A binder for this site on the DUF5615 domain-containing protein from Actinomycetota has to satisfy mixed chemistry: a protruding arginine, a group of acidic side chains and a hydrophobic patch of leucines, proline and alanine, set mostly on helices. The binder is an antibody Fv, numbered sequentially along each chain. Nothing here is measured in a laboratory, and both the structures and the effect of each mutation come from computation.

Target sequence: MRLLLDANLSPKRVGAALEAQGHDVLALAANPRLSALDDPEVLALAADQDRILVTRNCRDFAPLLREWAEAGRSHSGCILIWTLGHQQFDAIIDGVARVLESRPEPSAWGDVTLAL

Starting design: VH: DVQLQESGPSLVKPSQTLSLTCSVTGDSVTNQIWSWIRKFPGNRLEYMGYVAPDGSTAYNPSLKSRISITRDTSKNQYYLDLNSVTTEDTATYYCANDRGEYWGQGTLVTVSA VL: DIVLTQSPATLSVTPGNSVSLSCRASQSVYIRLHWYQQKSHESPRLLIKYAQFRASGIPSRFSGSGSGTDFTLSINSVETEDFGMYFCQQTNEDHSTFGGGTKLEIK

The two are predicted to dock like this:
């Protein structure tokens, strides 16, 4: 699966583990120019690159996703991490992996938002 | 507000090193990516390189053997050194944050014998 | 290097009319393309970041669109202060590049 990890997710711990599982991961925190993107820019980048957005920032992204849906704008999927802290690396990795396994077809992620 | 100001010589002789200072106020030099850009006669812009918050740098490949970008956190400044200049290095030099939101006024550097 | 080709090189317009400026990349830069204005004797001014997002303080008559290799800056109802040079910049790679510019001038 093609993934985009929001800047509050660890490239070394979460990103590397998901890459080891065979996913194509763009981790914003590993790119000096992308780590300071605004949330609308993050969502636009993920959608443009056909990547599932993975974020812990549910408060800011939930309204943006609603706004896109109301405007008829499409995205390639989003995983909102609701209950896990940034240092719960194994729990984040396992949760993301399970959600991706339950929806293994990239085309099944169009405009889909799932919560962990 | 963030402000940037270039300083340094306006005239440099061929084969010498061009050295410029960017003074940053309103933000720490360690909080952003800071860049050098130059504009040649004829309105062509060239990205020269950057220094990131962790001190890492990236340079224009055409300049890589001659360029160094460094910083001094105690003075809140960052620097451009361009070695072995020729008349082709005559340009207006700008410092800017890499997101392009803040630019210095620019300083014209002429390379001439 | 990622080459950015801007067209036209010069665009003459009567104030009040609308214009579009083109920037084409030699390979995909996704949405990592930005637009700048530069007037004579001034520093560049960021107009549009990430293809479509207006920078702080930029009037709504400026808008950007595109992704991948084909990008457009639109100026609705050009004003006299809008004349000058316009540059696109890509940041898809650590080595950033600029387009050759479009000069917007009074017709």
């Amino acid at each position: 699966m093609r993934l985009l990890l929001d800047a509050n997710l660890s490239p070394k711990r979460v990103g590397a583990a998901l890459e080891a599982q065979g996913h194509d991961v763009l981790a914003l925190a590993a790119n000096p120019r992308l780590s300071a993107l605004d949330d609308p820019e993050v969502l636009a980048l993920a959608a443009d690159q056909d990547r599932i957005l993975v974020t812990r920032n549910c408060r800011d992204f939930a309204p943006l996703l609603r706004e896109w849906a109301e405007a008829g704008r499409s995205h390639s999927g989003c995983i909102l991490i609701w209950t896990l802290g940034h240092q719960q690396f194994d729990a984040i990795i396992d949760g993301v992996a399970r959600v991706l396994e339950s929806r293994p077809e990239p085309s099944a992620w169009g405009d889909v938002t799932l919560a962990l | 507000d963030v402000q940037l100001q270039e300083s340094g010589p306006s005239l440099v002789k061929p084969s010498q090193t061009l050295s410029l200072t960017c003074s940053v106020t309103g933000d720490s030099v360690t909080n952003q990516i800071w860049s050098w850009i130059r504009k040649f006669p004829g309105n062509r812009l060239e990205y020269m390189g950057y220094v990131a918050p962790d001190g890492s740098t990236a340079y224009n490949p055409s300049l890589k053997s001659r360029i160094s970008i460094t910083r001094d956190t105690s003075k809140n400044q960052y620097y451009l050194d361009l070695n072995s200049v020729t008349t082709e290095d005559t340009a207006t030099y700008y410092c800017a944050n890499d997101r392009g939101e803040y630019w210095g006024q620019g300083t014209l550097v002429t390379v001439s014998a | 290097d990622i080459v950015l080709t801007q067209s036209p090189a010069t665009l003459s317009v009567t104030p009040g009319n609308s214009v579009s400026l083109s920037c084409r990349a030699s390979q995909s830069v996704y949405i990592r393309l930005h637009w700048y204005q530069q007037k004579s004797h001034e520093s560049p001014r960021l107009l549009i970041k990430y293809a479509q997002f207006r920078a702080s303080g930029i009037p709504s008559r400026f808008s950007g669109s595109g992704s991948g290799t084909d990008f457009t800056l639109s100026i609705n109802s050009v004003e006299t202060e809008d004349f000058g040079m316009y540059f696109c910049q890509q940041t898809n790679e650590d080595h950033s590049t600029f387009g050759g510019g479009t000069k917007l001038e009074i017709k």

In the starting model, target R33 is surrounded by VH I33, Y47, Y50 and D98 and by VL CDR-L3. VL K49 pairs with target D38 and E41, while CDR-L1 and CDR-L2 cover the hydrophobic patch and its edges.

Let's talk about the first candidate, VH Y50D. It badly hurts predicted binding. The CDR-H2 tyrosine lies against target R33, and with aspartate the model finds no reliable binding arrangement. A carboxylate could in principle pair with arginine, but this position appears to need the ring's broad surface more than a charge.

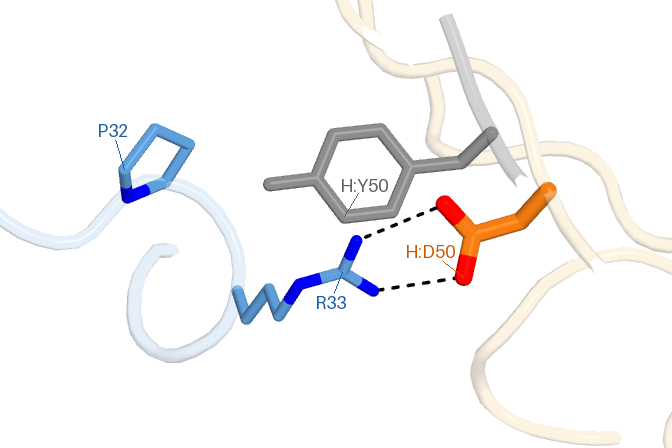
VH Y50D beside target P32 and R33, with the old side chain gray, the new one orange and target residues blue, as in all the close-ups. Dashes in these pictures mark polar contacts in a single prediction; the discussion ignores those that don't recur across predictions.

What VH D54G does to predicted binding is strengthen it. Neither residue makes a steady target contact from this CDR-H2 position, but nearby VH A52 now rests against target P32. Glycine may let the loop settle closer. This candidate becomes the best design so far.

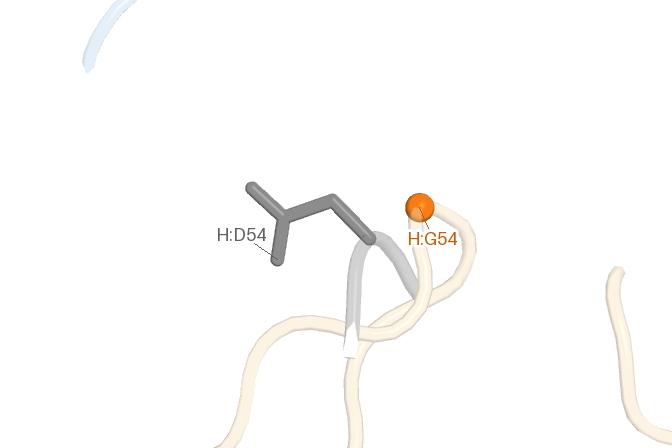
VH D54G, with no target residue near enough to be drawn.

With VH R99I, the predicted affinity falls sharply. In the best design so far, this CDR-H3 arginine forms salt bridges with target D38 and E41 and a hydrogen bond to the backbone of target A36. Isoleucine can supply none of these, which probably contributes to the complex becoming uncertain.

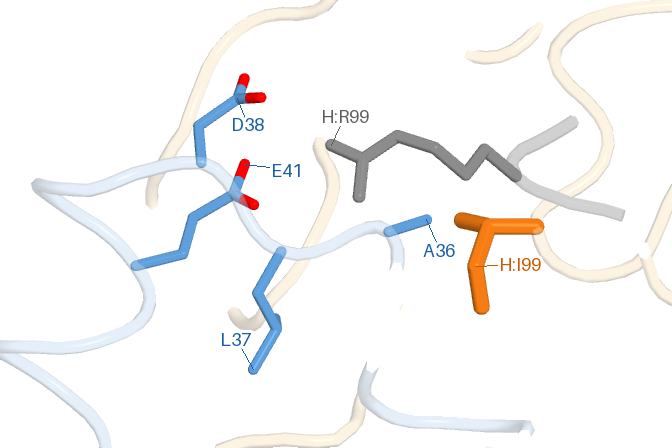
VH R99I with target A36, L37, D38 and E41.

Next comes VH I33F, which greatly weakens modelled binding. The CDR-H1 isoleucine fits against target P32 and R33, whereas phenylalanine yields no dependable placement. Both are hydrophobic, so the likely problem is the size and shape of the ring.

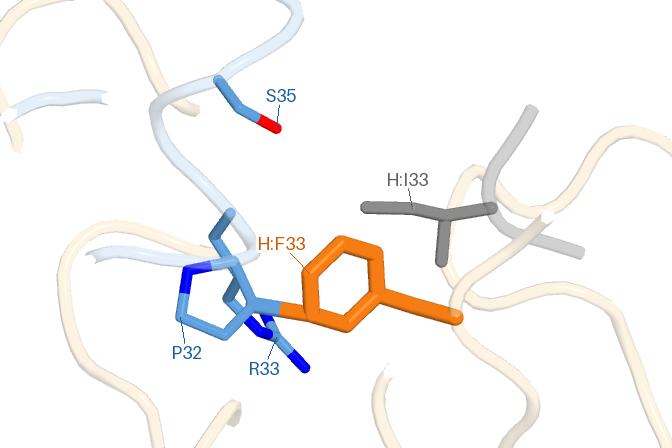
VH I33F with target P32, R33 and S35.

What VH A52F, VH R99V and VL Y50V together do to predicted binding is weaken it severely. They replace a small contact with target P32, the salt bridges to target D38 and E41, and a ring lying on target L37 and E41. No reliable complex emerges. Losing the arginine is a plausible cause, given VH R99I, but the three effects cannot be separated.

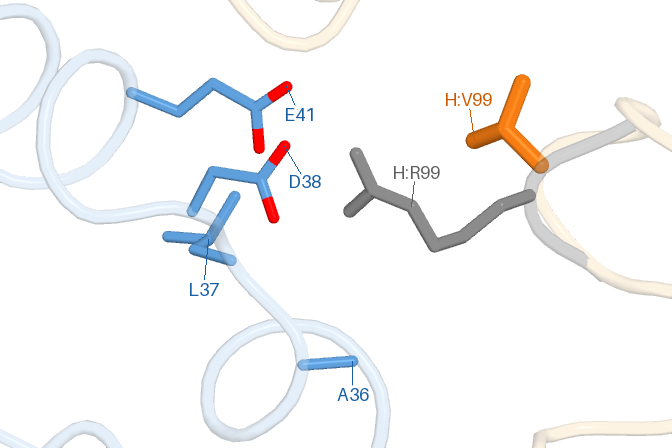
VH R99V, laid onto the earlier design's pose, with target A36, L37, D38 and E41.

With VL Y50F, T91L and S96R combined, the expected affinity drops steeply, and the binder's position is again uncertain. Y50F removes a hydroxyl from the ring on target L37 and E41. T91L enlarges a residue resting on target R33, and S96R puts a positive charge where serine only grazed that arginine. Crowding or repulsion is plausible, though no single mutation can be blamed.

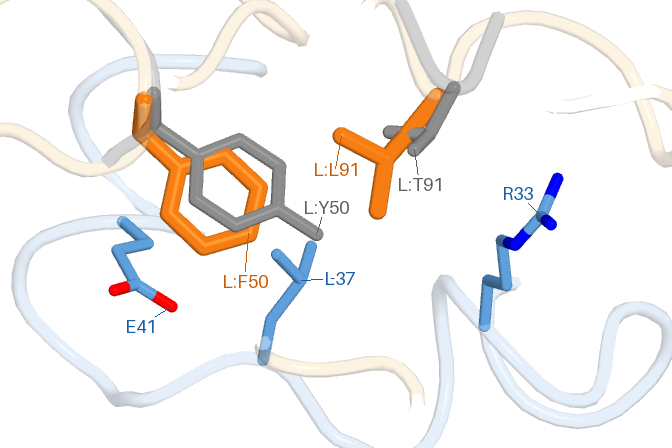
VL Y50F and T91L, laid onto the earlier design's pose, with target R33, L37 and E41.

Consider VL Y30D. It does serious harm to predicted binding. The CDR-L1 tyrosine leans on target Q49, and the aspartate variant cannot be placed with confidence. It gives up the ring and brings negative charge near target D48, either of which could matter.

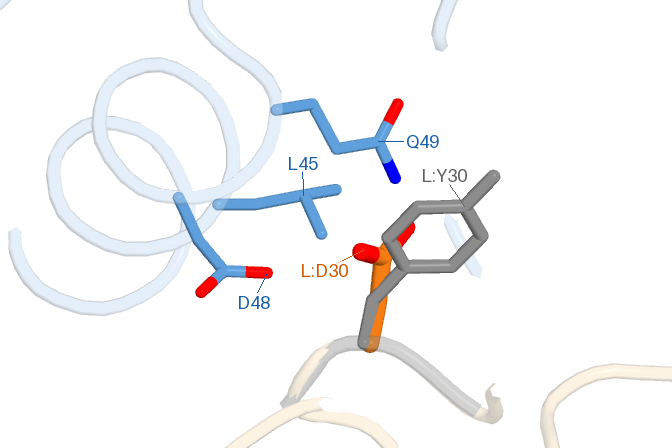
VL Y30D, laid onto the earlier design's pose, with target L45, D48 and Q49.

What VL E93L does to predicted binding is leave it about as is. In CDR-L3, backbone hydrogen bonds to target R33 move from VL E93 and D94 to VL N92 and H95. The leucine settles against target N31 and L34, while VL R32 loses its contact with L34. Gains and losses seem to cancel, and the mutation is not kept.

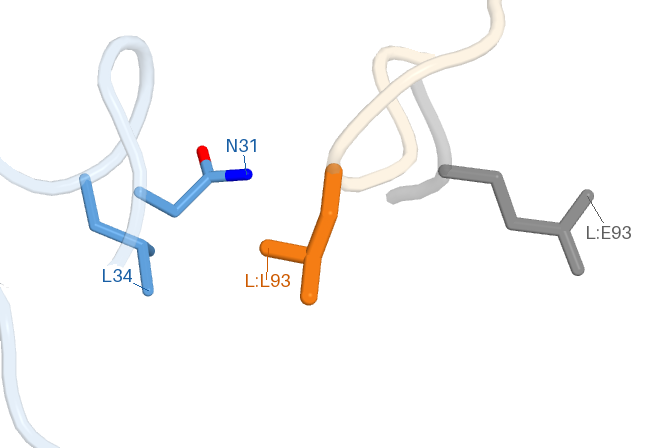
VL E93L with target N31 and L34.

With VH Q32R, the predicted affinity rises. Neither glutamine nor arginine at this CDR-H1 position touches the target consistently, so the contacts do not explain the gain. The mutation joins VH D54G in the best design so far.

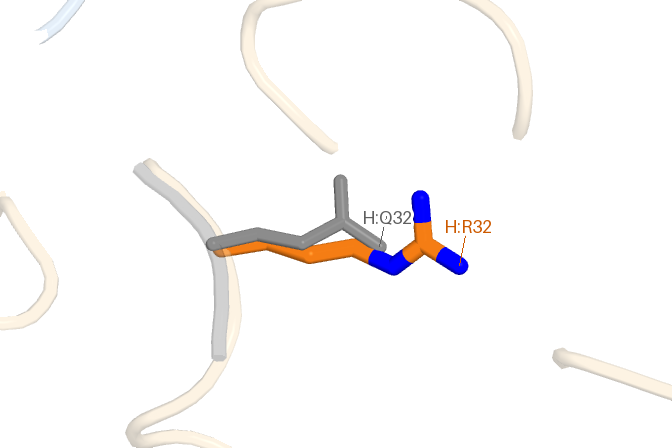
VH Q32R, with no target residue within drawing range.

Turning to VL E93P, this mutation hurts modelled binding. As with leucine, the backbone hydrogen bonds to target R33 pass to VL N92 and H95, and VL R32 leaves target L34. Proline, however, only brushes target N31 and R33, so the lost contact with L34 apparently goes uncompensated. It is set aside.

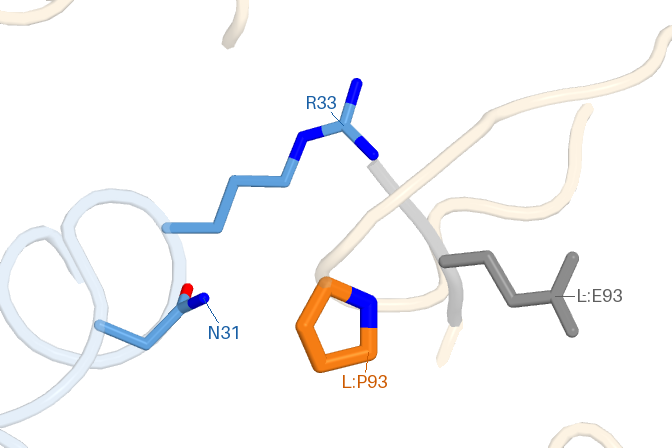
VL E93P with target N31 and R33.

What VL R32F, T91V and E93P jointly do to predicted binding is strengthen it. In CDR-L1, F32 covers target L34 and L45, where arginine reached only L34. VL P93 now also rests on L34, V91 touches target R33 more lightly than threonine did, and the backbone hydrogen bonds again shift to VL N92 and H95. An aromatic ring suits two leucines and may complete a hydrophobic cluster with the proline. Since E93P alone is unfavorable, the gain depends on one or both of its companions, but neither is tested alone. All three are carried into the best design so far.

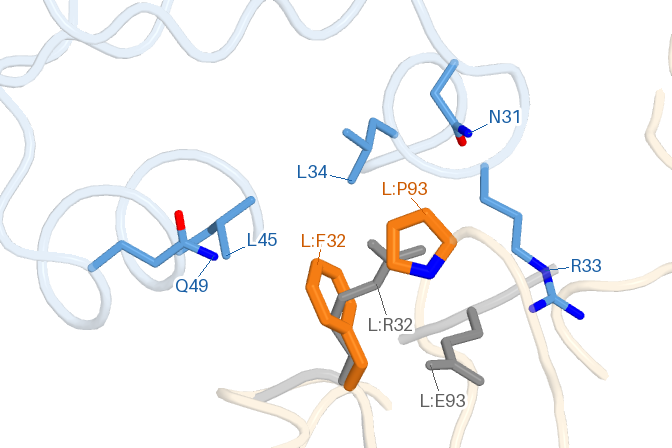
VL R32F and E93P with target N31, R33, L34, L45 and Q49.

With VL D94P, the expected affinity stays about where it was. The aspartate skims target N31, and the proline skims target R33. VL P93 gains contact with R33 while VL N92 loses its hydrogen bond to it, a seemingly even exchange that is not adopted.

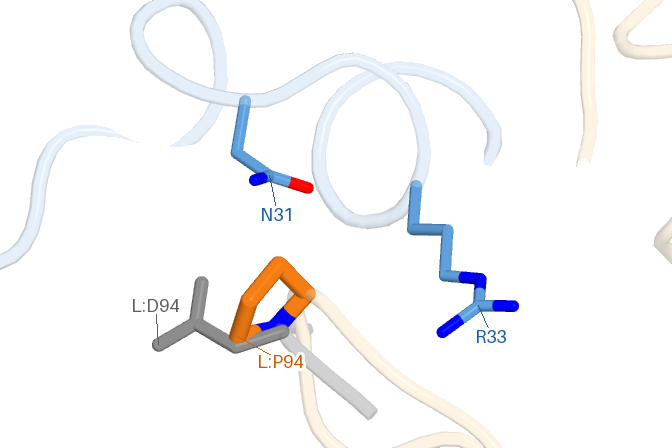
VL D94P with target N31 and R33.

Let's look at VH R99G. It weakens predicted binding. Glycine loses the bonds to target A36, D38 and E41, and the hydrogen bond from VL Q52 to target R73 also disappears, so the arginine stays. The penalty is smaller than for isoleucine in an earlier background, which suggests that a branched hydrophobic side chain may add a cost beyond the lost charge.

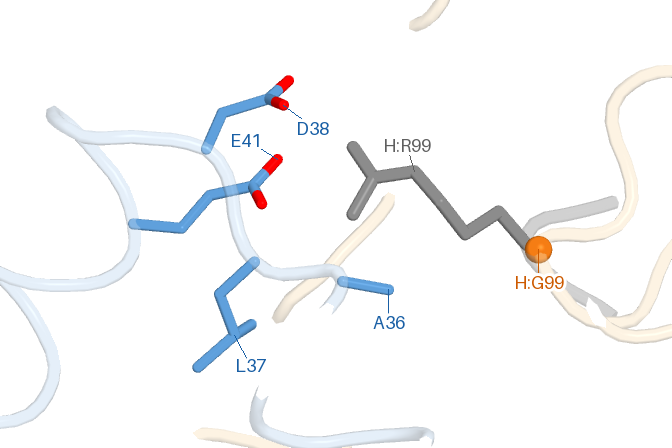
VH R99G with target A36, L37, D38 and E41.

What VL N92Y does to modelled binding is leave it essentially unchanged. The tyrosine hardly reaches target R33. VL V91 takes over the backbone hydrogen bond and presses against that arginine, while VL P93 comes off target L34. The ring seems to add little, and asparagine is retained.

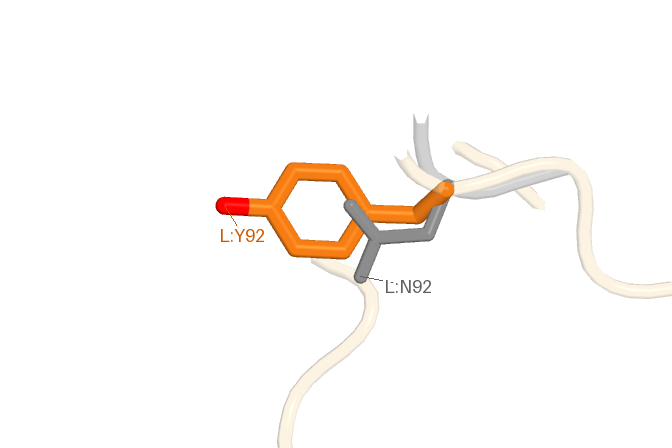
VL N92Y, with no target residue close enough to be shown.

With VL D94N, the predicted affinity holds roughly steady. The aspartate's faint contact with target N31 disappears, and asparagine makes no lasting one. As with proline, the charge here appears dispensable, and the mutation is not taken forward.

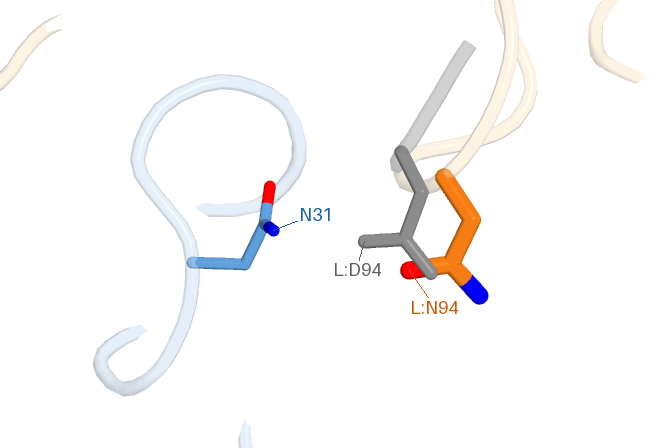
VL D94N with target N31.

The best design overall carries VH Q32R and D54G with VL R32F, T91V and E93P. It is predicted to bind far better than the starting design, through a confidently modelled interface.

Final design: VH: DVQLQESGPSLVKPSQTLSLTCSVTGDSVTNRIWSWIRKFPGNRLEYMGYVAPGGSTAYNPSLKSRISITRDTSKNQYYLDLNSVTTEDTATYYCANDRGEYWGQGTLVTVSA VL: DIVLTQSPATLSVTPGNSVSLSCRASQSVYIFLHWYQQKSHESPRLLIKYAQFRASGIPSRFSGSGSGTDFTLSINSVETEDFGMYFCQQVNPDHSTFGGGTKLEIK

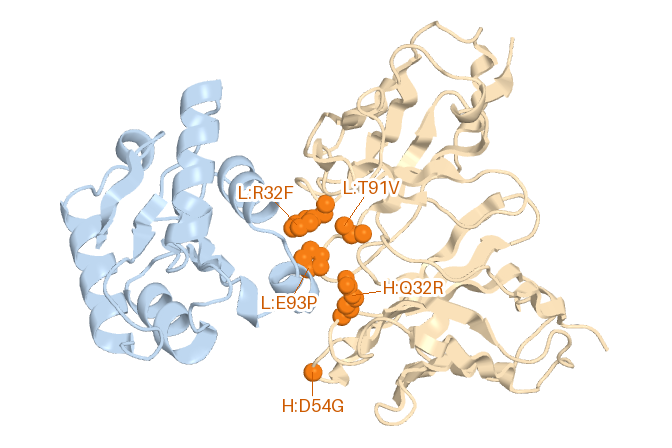
The final complex, with the target pale blue, the binder pale orange and side chains that differ from the start as orange spheres.

The predictions favor a close-fitting enclosure for target R33: an aromatic ring at VH 50, a compact aliphatic side chain at VH 33, a salt bridge from VH D98, and hydrogen bonds from VH Y47 and the CDR-L3 backbone. Which CDR-L3 residues supply those bonds can vary. Target D38 and E41 call for long cationic partners, here VH R99 and VL K49. The hydrophobic patch is best served by VL F32 and P93 on target L34, modelled together with VL V91, alongside VL I31, Y50 and F53. At the rim, VL Y30 rests on target Q49, and VL Q52 and S67 form hydrogen bonds with target R73 and D48. Glycine at VH 54 and arginine at VH 32 are favored without steady contacts of their own.

The models argue against aspartate in place of the tyrosines at VH 50 and VL 30, a bulky ring at VH 33, removal of VH R99, and proline at VL 93 without its accompanying mutations.